# A nanobody against a bacterial acyl-CoA thioesterase

The starting design is a nanobody that sits on a bacterial acyl-CoA thioesterase with CDR2 along the target's N-terminal strand and CDR3 against its C-terminal helix. The structures and binding effects described here may be plausible, but all are computed, not measured.

Target: MLVNSVERKIMWGDLDSLGIVFYPRFYEWIDASGHLFFEALGFNLGEVWKQRQICFGLVKTSCEYLAPGRYHQQIRIDTKVAELAAKTVTLDHRIIDAASQALMVQGLEKRICLDVSDSERFHARDIPADIHRALEQSAR

Starting nanobody: QLQLVESGGGLVQAGGSMRLSCAASGSISDYAMGWHRQAPGKQRELVAAIGSSATAYDDSVKGRFTISRDNTKNTVYLQMNSLKVEDTAVYYCARRTKNLADYRYWGQGTQVTVSS

Computed backbone of the complex, before any changes:
Amino acid sequence: MLVNSVERKIMWGDLDSLGIVFYPRFYEWIDASGHLFFEALGFNLGEVWKQRQICFGLVKTSCEYLAPGRYHQQIRIDTKVAELAAKTVTLDHRIIDAASQALMVQGLEKRICLDVSDSERFHARDIPADIHRALEQSAR
Amino acid sequence: QLQLVESGGGLVQAGGSMRLSCAASGSISDYAMGWHRQAPGKQRELVAAIGSSATAYDDSVKGRFTISRDNTKNTVYLQMNSLKVEDTAVYYCARRTKNLADYRYWGQGTQVTVSS
């Protein structure tokens, strides 16, 4: 099973009034990590949209917050496939304290493959065979 | 046809390090590359992948292996550290096709043997 890892240092602008990570930052980081996971497999989602008129729209995102993020903390975000179906993919994101390896945030990101060739009507479709095989291979 | 040639394999003690190289006969710049391995009696498995700006690793090698590329030399590398006996396998370099997920171009493989 393949895992993409992104490292980040928590800095002042990431914090809320309590001095811990402002929770929407985790969603920004998860979104970027999901894109980088596809890129590691050879798929730039921006180019897939432009060239093939396909995008992976969000169905559901969720985070469990197990430990706070703090100023100057070094973190790692690990992304892998959690579930794969004909039209949908769910990515598992783990935000980890790089020093202790403790799990800080457990995230899930479910996306659906959409045909966007008609700008007035998007509709669900099967994940193209090449992308589906890459996701399936990564999950073995 | 694109040709991929792996080198750098051999015998190494557990805990040791080894660097594999994969030379391509043509451009790899716009293509995802991968290292796969096949242990005796096992199916071939993808252990590391590299796209244009992102990498991914199998859990069994994460933190120990590093995939990298030099597009000017059309070469992909696998730095393997803290090697274990279970890393013993034939290692294959592969390139994806631009519009297909499948690795369609494969090297001949290089044997890595980790002794205890």

Numbering is sequential along each chain and follows no antibody scheme. Binder residues T55, Y57, D58 and D59 hydrogen-bond to the target's M1, V3 and N4, while A54 rests against a target helix at L36, E39 and A40. The binder's R96 bonds to the backbone of target L41. Salt bridges join binder K62 to target D78, and binder D102 to target R133.

Each trial edits the best design so far, called the template, and is judged against it.

## CDR2 and the N-terminal strand

What does A56L do to the nanobody? The variant underperforms badly in silico. A56 nestles against target L2 and N4, and with leucine the binder cannot be placed reliably. The space beside the strand probably suits a methyl group better than a long, branched side chain.

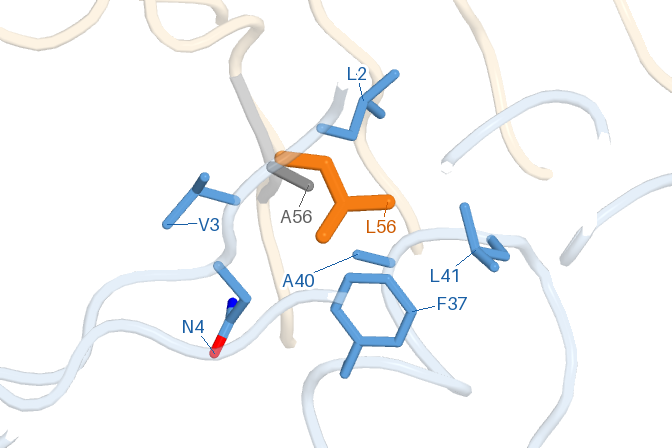
A56L laid onto the template's pose, with the old side chain gray, the new one orange, and target residues including L2, V3 and N4 blue. In every panel, a dashed line is a polar contact in that particular model; a bond that most other predictions lack is treated as absent in the text.

How do Y57W and A101G fare together? They also underperform by a wide margin. In the template, Y57 pairs its backbone with target V3, and A101 leans on target D130 and R133. The variant has no dependable pose, so the larger ring and the missing methyl group both remain possible causes.

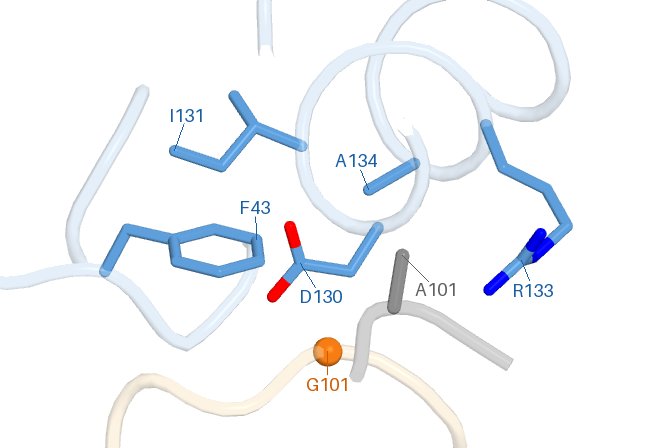
A101G near target D130, R133 and A134.

What about A54F with N99D? This pair outperforms the template in silico, and both edits carry forward. F54 keeps alanine's contacts with target L36, E39 and A40 and also reaches N4. N99 only grazes target R52 and D130, and D99 has no lasting partner.

The pose shifts too: binder A49 meets target A40, and binder T55 moves its backbone hydrogen bond from target N4 to S5. The ring's extra surface may help, but neither edit is tested alone.

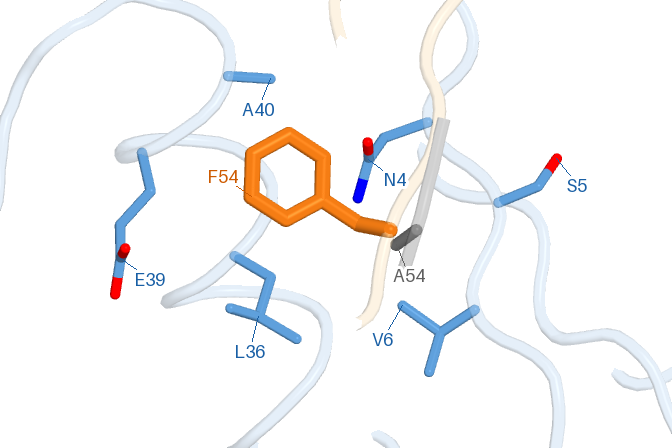
A54F beside target N4, L36, E39 and A40, with the old binder laid onto the new pose.

What follows from D58A? It underperforms severely. The aspartate hydrogen-bonds to the backbone of target M1, which alanine's side chain cannot do, and the variant's placement becomes uncertain. That bond likely helps secure the end of the strand.

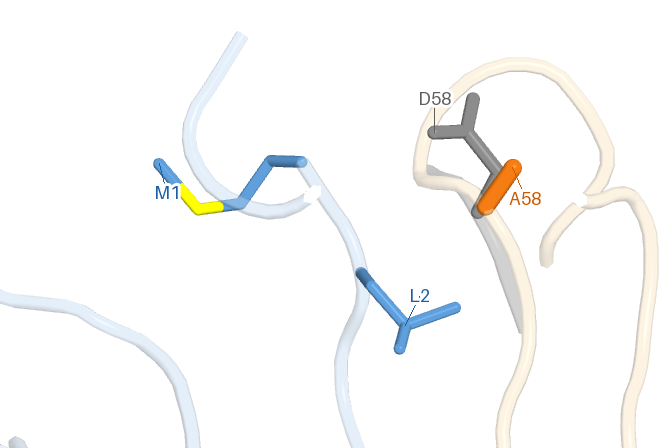
D58A laid onto the template's pose, next to target M1 and L2.

How does Y57I compare? Isoleucine outperforms tyrosine in silico and joins the template. Both make the same backbone hydrogen bond with target V3, so the contacts do not explain the gain. One possibility is that isoleucine, whose branching near the backbone favors extended strands, steadies the pairing.

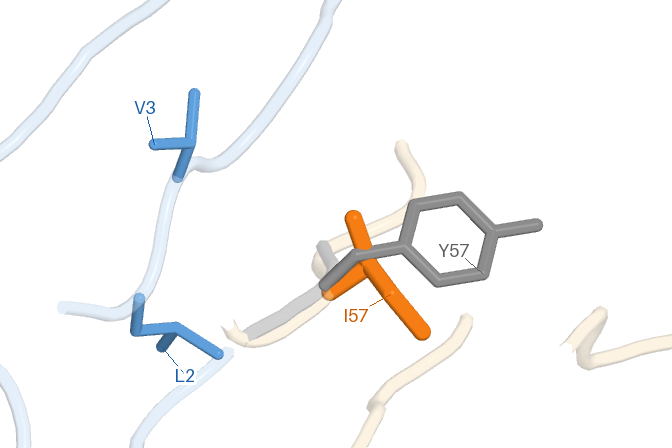
Y57I alongside target L2 and V3.

## The loops and the target's helices

Does K98Y, in CDR3, make a difference? It does, underperforming by a long way. K98 only brushes target E47, yet with tyrosine no reliable complex emerges. Losing a positive charge near the glutamate may matter, though so faint a contact is a thin explanation.

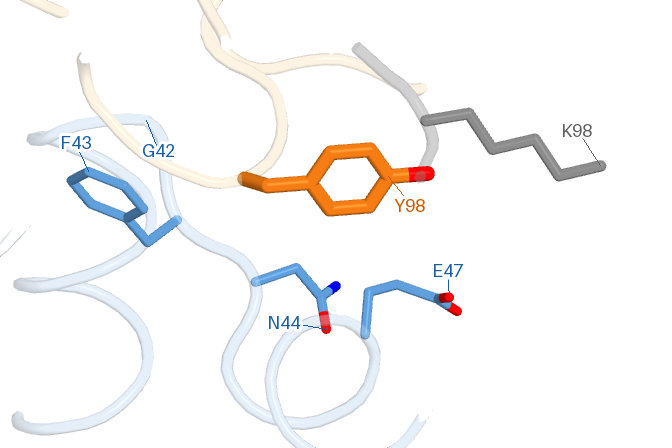
K98Y laid onto the template's pose, near target F43, N44 and E47.

What happens when F54A is combined with A101G? The result outperforms the template in silico and replaces it. Back at position 54, alanine gives up target N4 but retains L36, E39 and A40. A101, which by now lies against target F43, becomes a glycine that skims D130, R133, A134 and Q137.

The pose moves again. Binder G51 gains a backbone hydrogen bond with target A40, S53 bonds to target E39, and T55 returns to target N4. Smaller side chains may let the loops settle differently, but the credit belongs to the pair. The template now carries Y57I, N99D and A101G.

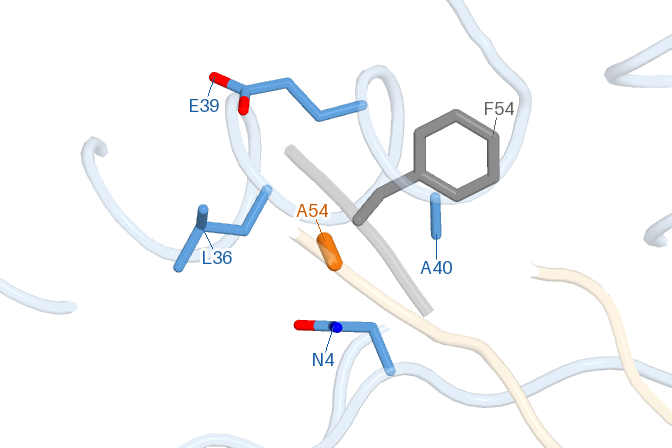
F54A beside target N4, L36, E39 and A40, with the old binder laid onto the new pose.

Where do R96L and D99I lead? To a design that greatly underperforms. R96 hydrogen-bonds to the target's L41 backbone and to Q137, and lies against A134, whereas D99 hardly reaches target D130. Leucine cannot supply those bonds, and the variant finds no convincing position. Losing arginine is the likelier cause, although the edits are not separated.

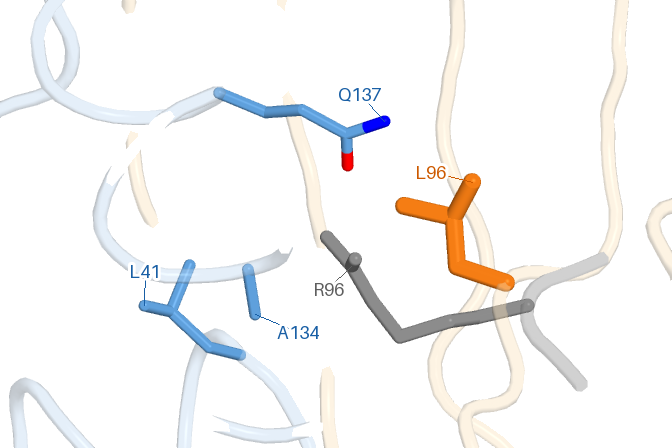
R96L laid onto the template's pose, among target L41, A134 and Q137.

And I57Y together with L100G? This combination underperforms heavily in silico. The backbone bond to target V3 survives, while the light contacts of position 100 drift from target A129, D130 and R133 to L41, G42, F43 and D130. Binder A56 gains contact with target N4, but D102 loses a hydrogen bond to target Q137. Undoing the favorable isoleucine may contribute, as may a looser loop with adjacent glycines.

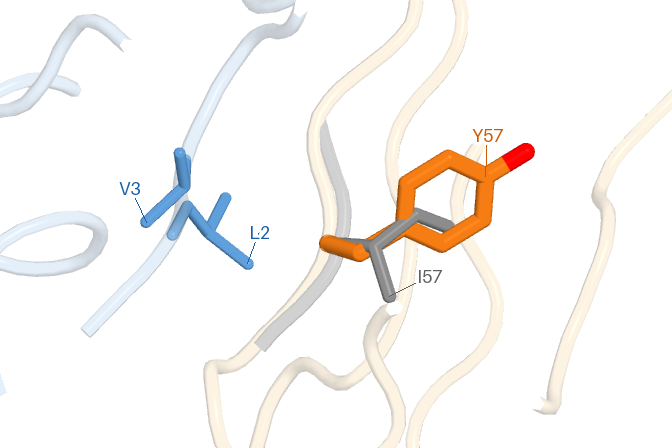
I57Y alongside target L2 and V3.

What is the effect of A54L plus I57R? The variant falls far short, underperforming the template. A54 fits against target L36, E39 and A40, and I57 pairs with target V3, but the edited binder has no trustworthy pose to compare. Leucine may fit the helix poorly, or arginine may unsettle the strand.

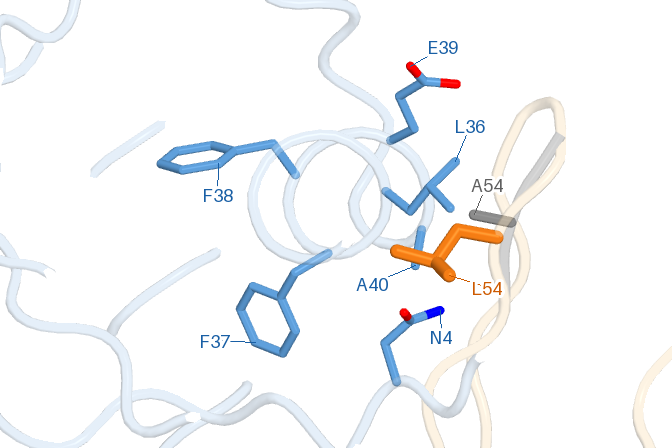
A54L laid onto the template's pose, facing target L36, E39 and A40.

## The CDR3 tip and the helix contacts

What does L100T bring? It outperforms the template in silico and is kept. Like leucine, threonine only grazes target A129, D130 and R133. Elsewhere, binder Y103 gains contact with target Q137, and S53 loses its bond to target E39. A small polar side chain may suit this lightly engaged position, though its own contacts do not explain the improvement.

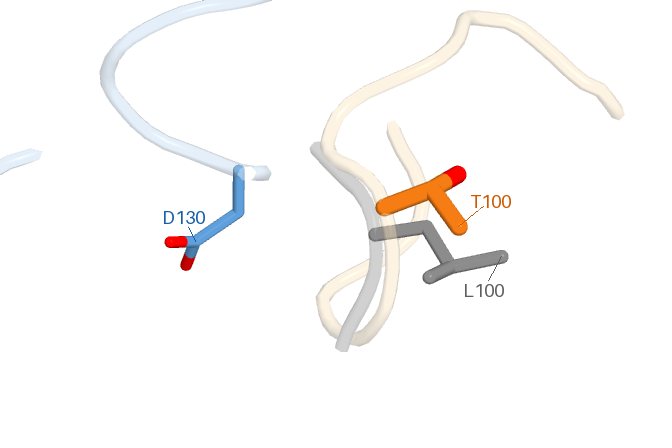
L100T near target D130.

How does the reversal D99N turn out? It ties with the template in silico, so D99 stays. Aspartate scarcely meets target D130, whereas asparagine hydrogen-bonds with target G42, N44, E47 and R52 and touches V48. Binder K98 also gains a salt bridge to target E47. However, R96 loses target A134 and Q137, and Y103 loses Q137 as well. The gains and losses may cancel, a reminder that new contacts need not improve a design.

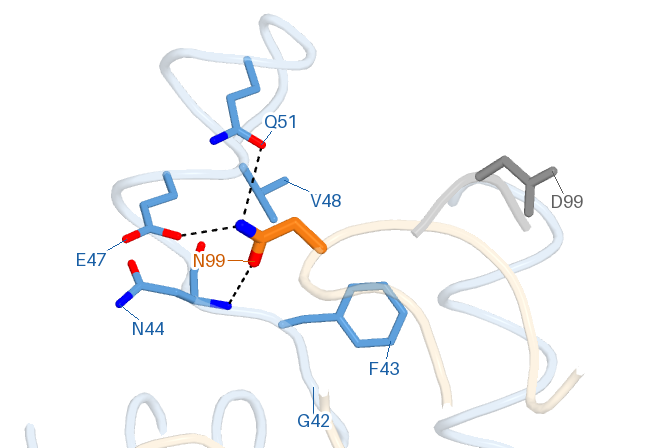
D99N near target G42, N44, E47 and V48, with the old binder laid onto the new pose.

What comes of G101E? Glutamate underperforms glycine by a large margin. Where glycine makes only glancing contact with the helix, E101 presses against target A129, D130 and R133 and forms a salt bridge with R133. Binder Y103 loses target Q137, although S53 and R96 gain contacts. These changes do not readily explain the drop. Another acid between binder D99 and D102, close to target D130, may cost more than the bridge returns.

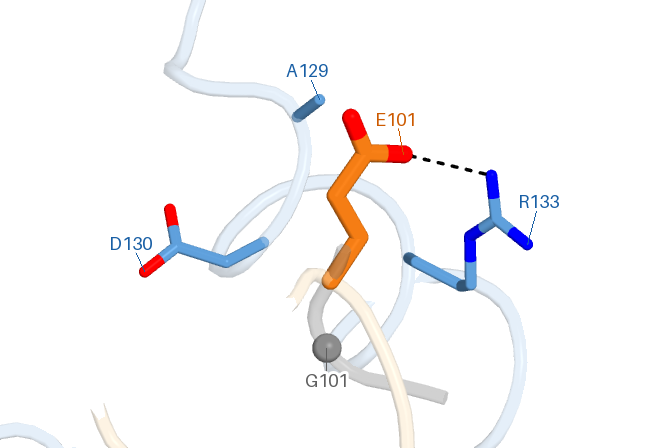
G101E beside target A129, D130 and R133.

How does A54V do on its own? It underperforms sharply in silico. Alanine's fit against target L36, E39 and A40 gives way to an uncertain placement. Size alone is an incomplete explanation, since phenylalanine is accommodated in an earlier, shifted pose. In the present pose, valine's branching may crowd the helix.

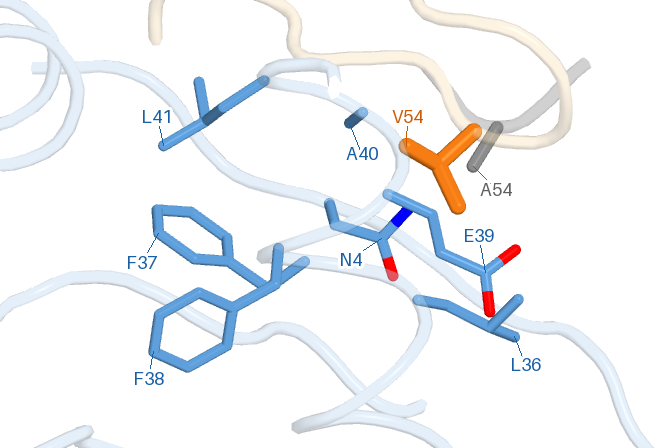
A54V laid onto the template's pose, facing target L36, E39 and A40.

What about R96Q paired with T100Y? The pair underperforms substantially, with no reliable pose. Glutamine is shorter than arginine and uncharged, so it may fail to span target L41, A134 and Q137. Tyrosine adds bulk where threonine only skims target A129, D130 and R133. Either edit could be responsible.

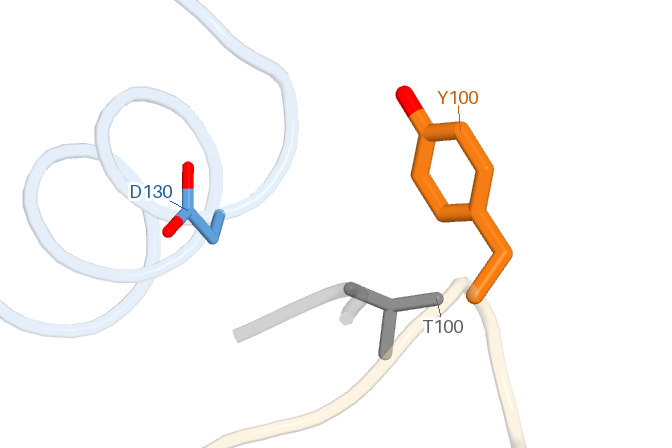
T100Y laid onto the template's pose, near target D130.

## The whole interface

The best design in the series carries Y57I, N99D, L100T and A101G. It far outperforms the start in silico, and its interface is predicted with confidence.

Its sequence: QLQLVESGGGLVQAGGSMRLSCAASGSISDYAMGWHRQAPGKQRELVAAIGSSATAIDDSVKGRFTISRDNTKNTVYLQMNSLKVEDTAVYYCARRTKDTGDYRYWGQGTQVTVSS

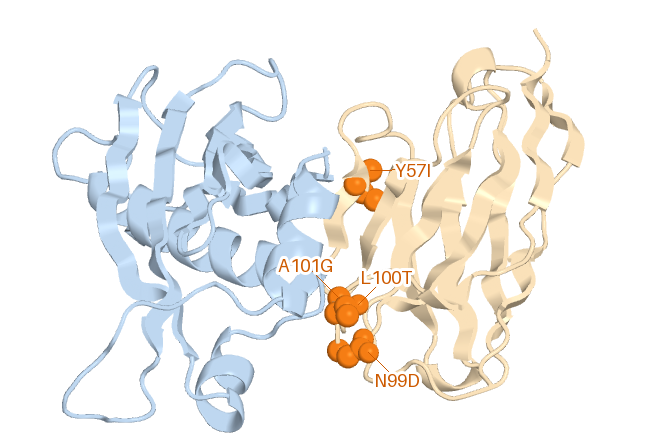
The final complex, with the target pale blue, the binder pale orange, and side chains that differ from the start as orange spheres.

The predictions favor a binder that follows the target's N-terminal strand with backbone hydrogen bonds from positions 55, 57 and 59. Isoleucine is preferred over tyrosine at 57, and aspartate at 58 holds the backbone of target M1. Alanine suits 54 and 56, where valine and leucine, respectively, are edits to avoid.

Across the helices, the favored design keeps R96 reaching target L41, A134 and Q137, though that arginine is only ever replaced alongside another edit. It also keeps K98, the contact between Y103 and target Q137, and the salt bridges from K62 and D102 to target D78 and R133.

At the CDR3 tip, the predictions favor modest side chains: aspartate or asparagine at 99, threonine at 100 and glycine at 101. They disfavor tyrosine at 98, and glutamate at 101 despite its salt bridge.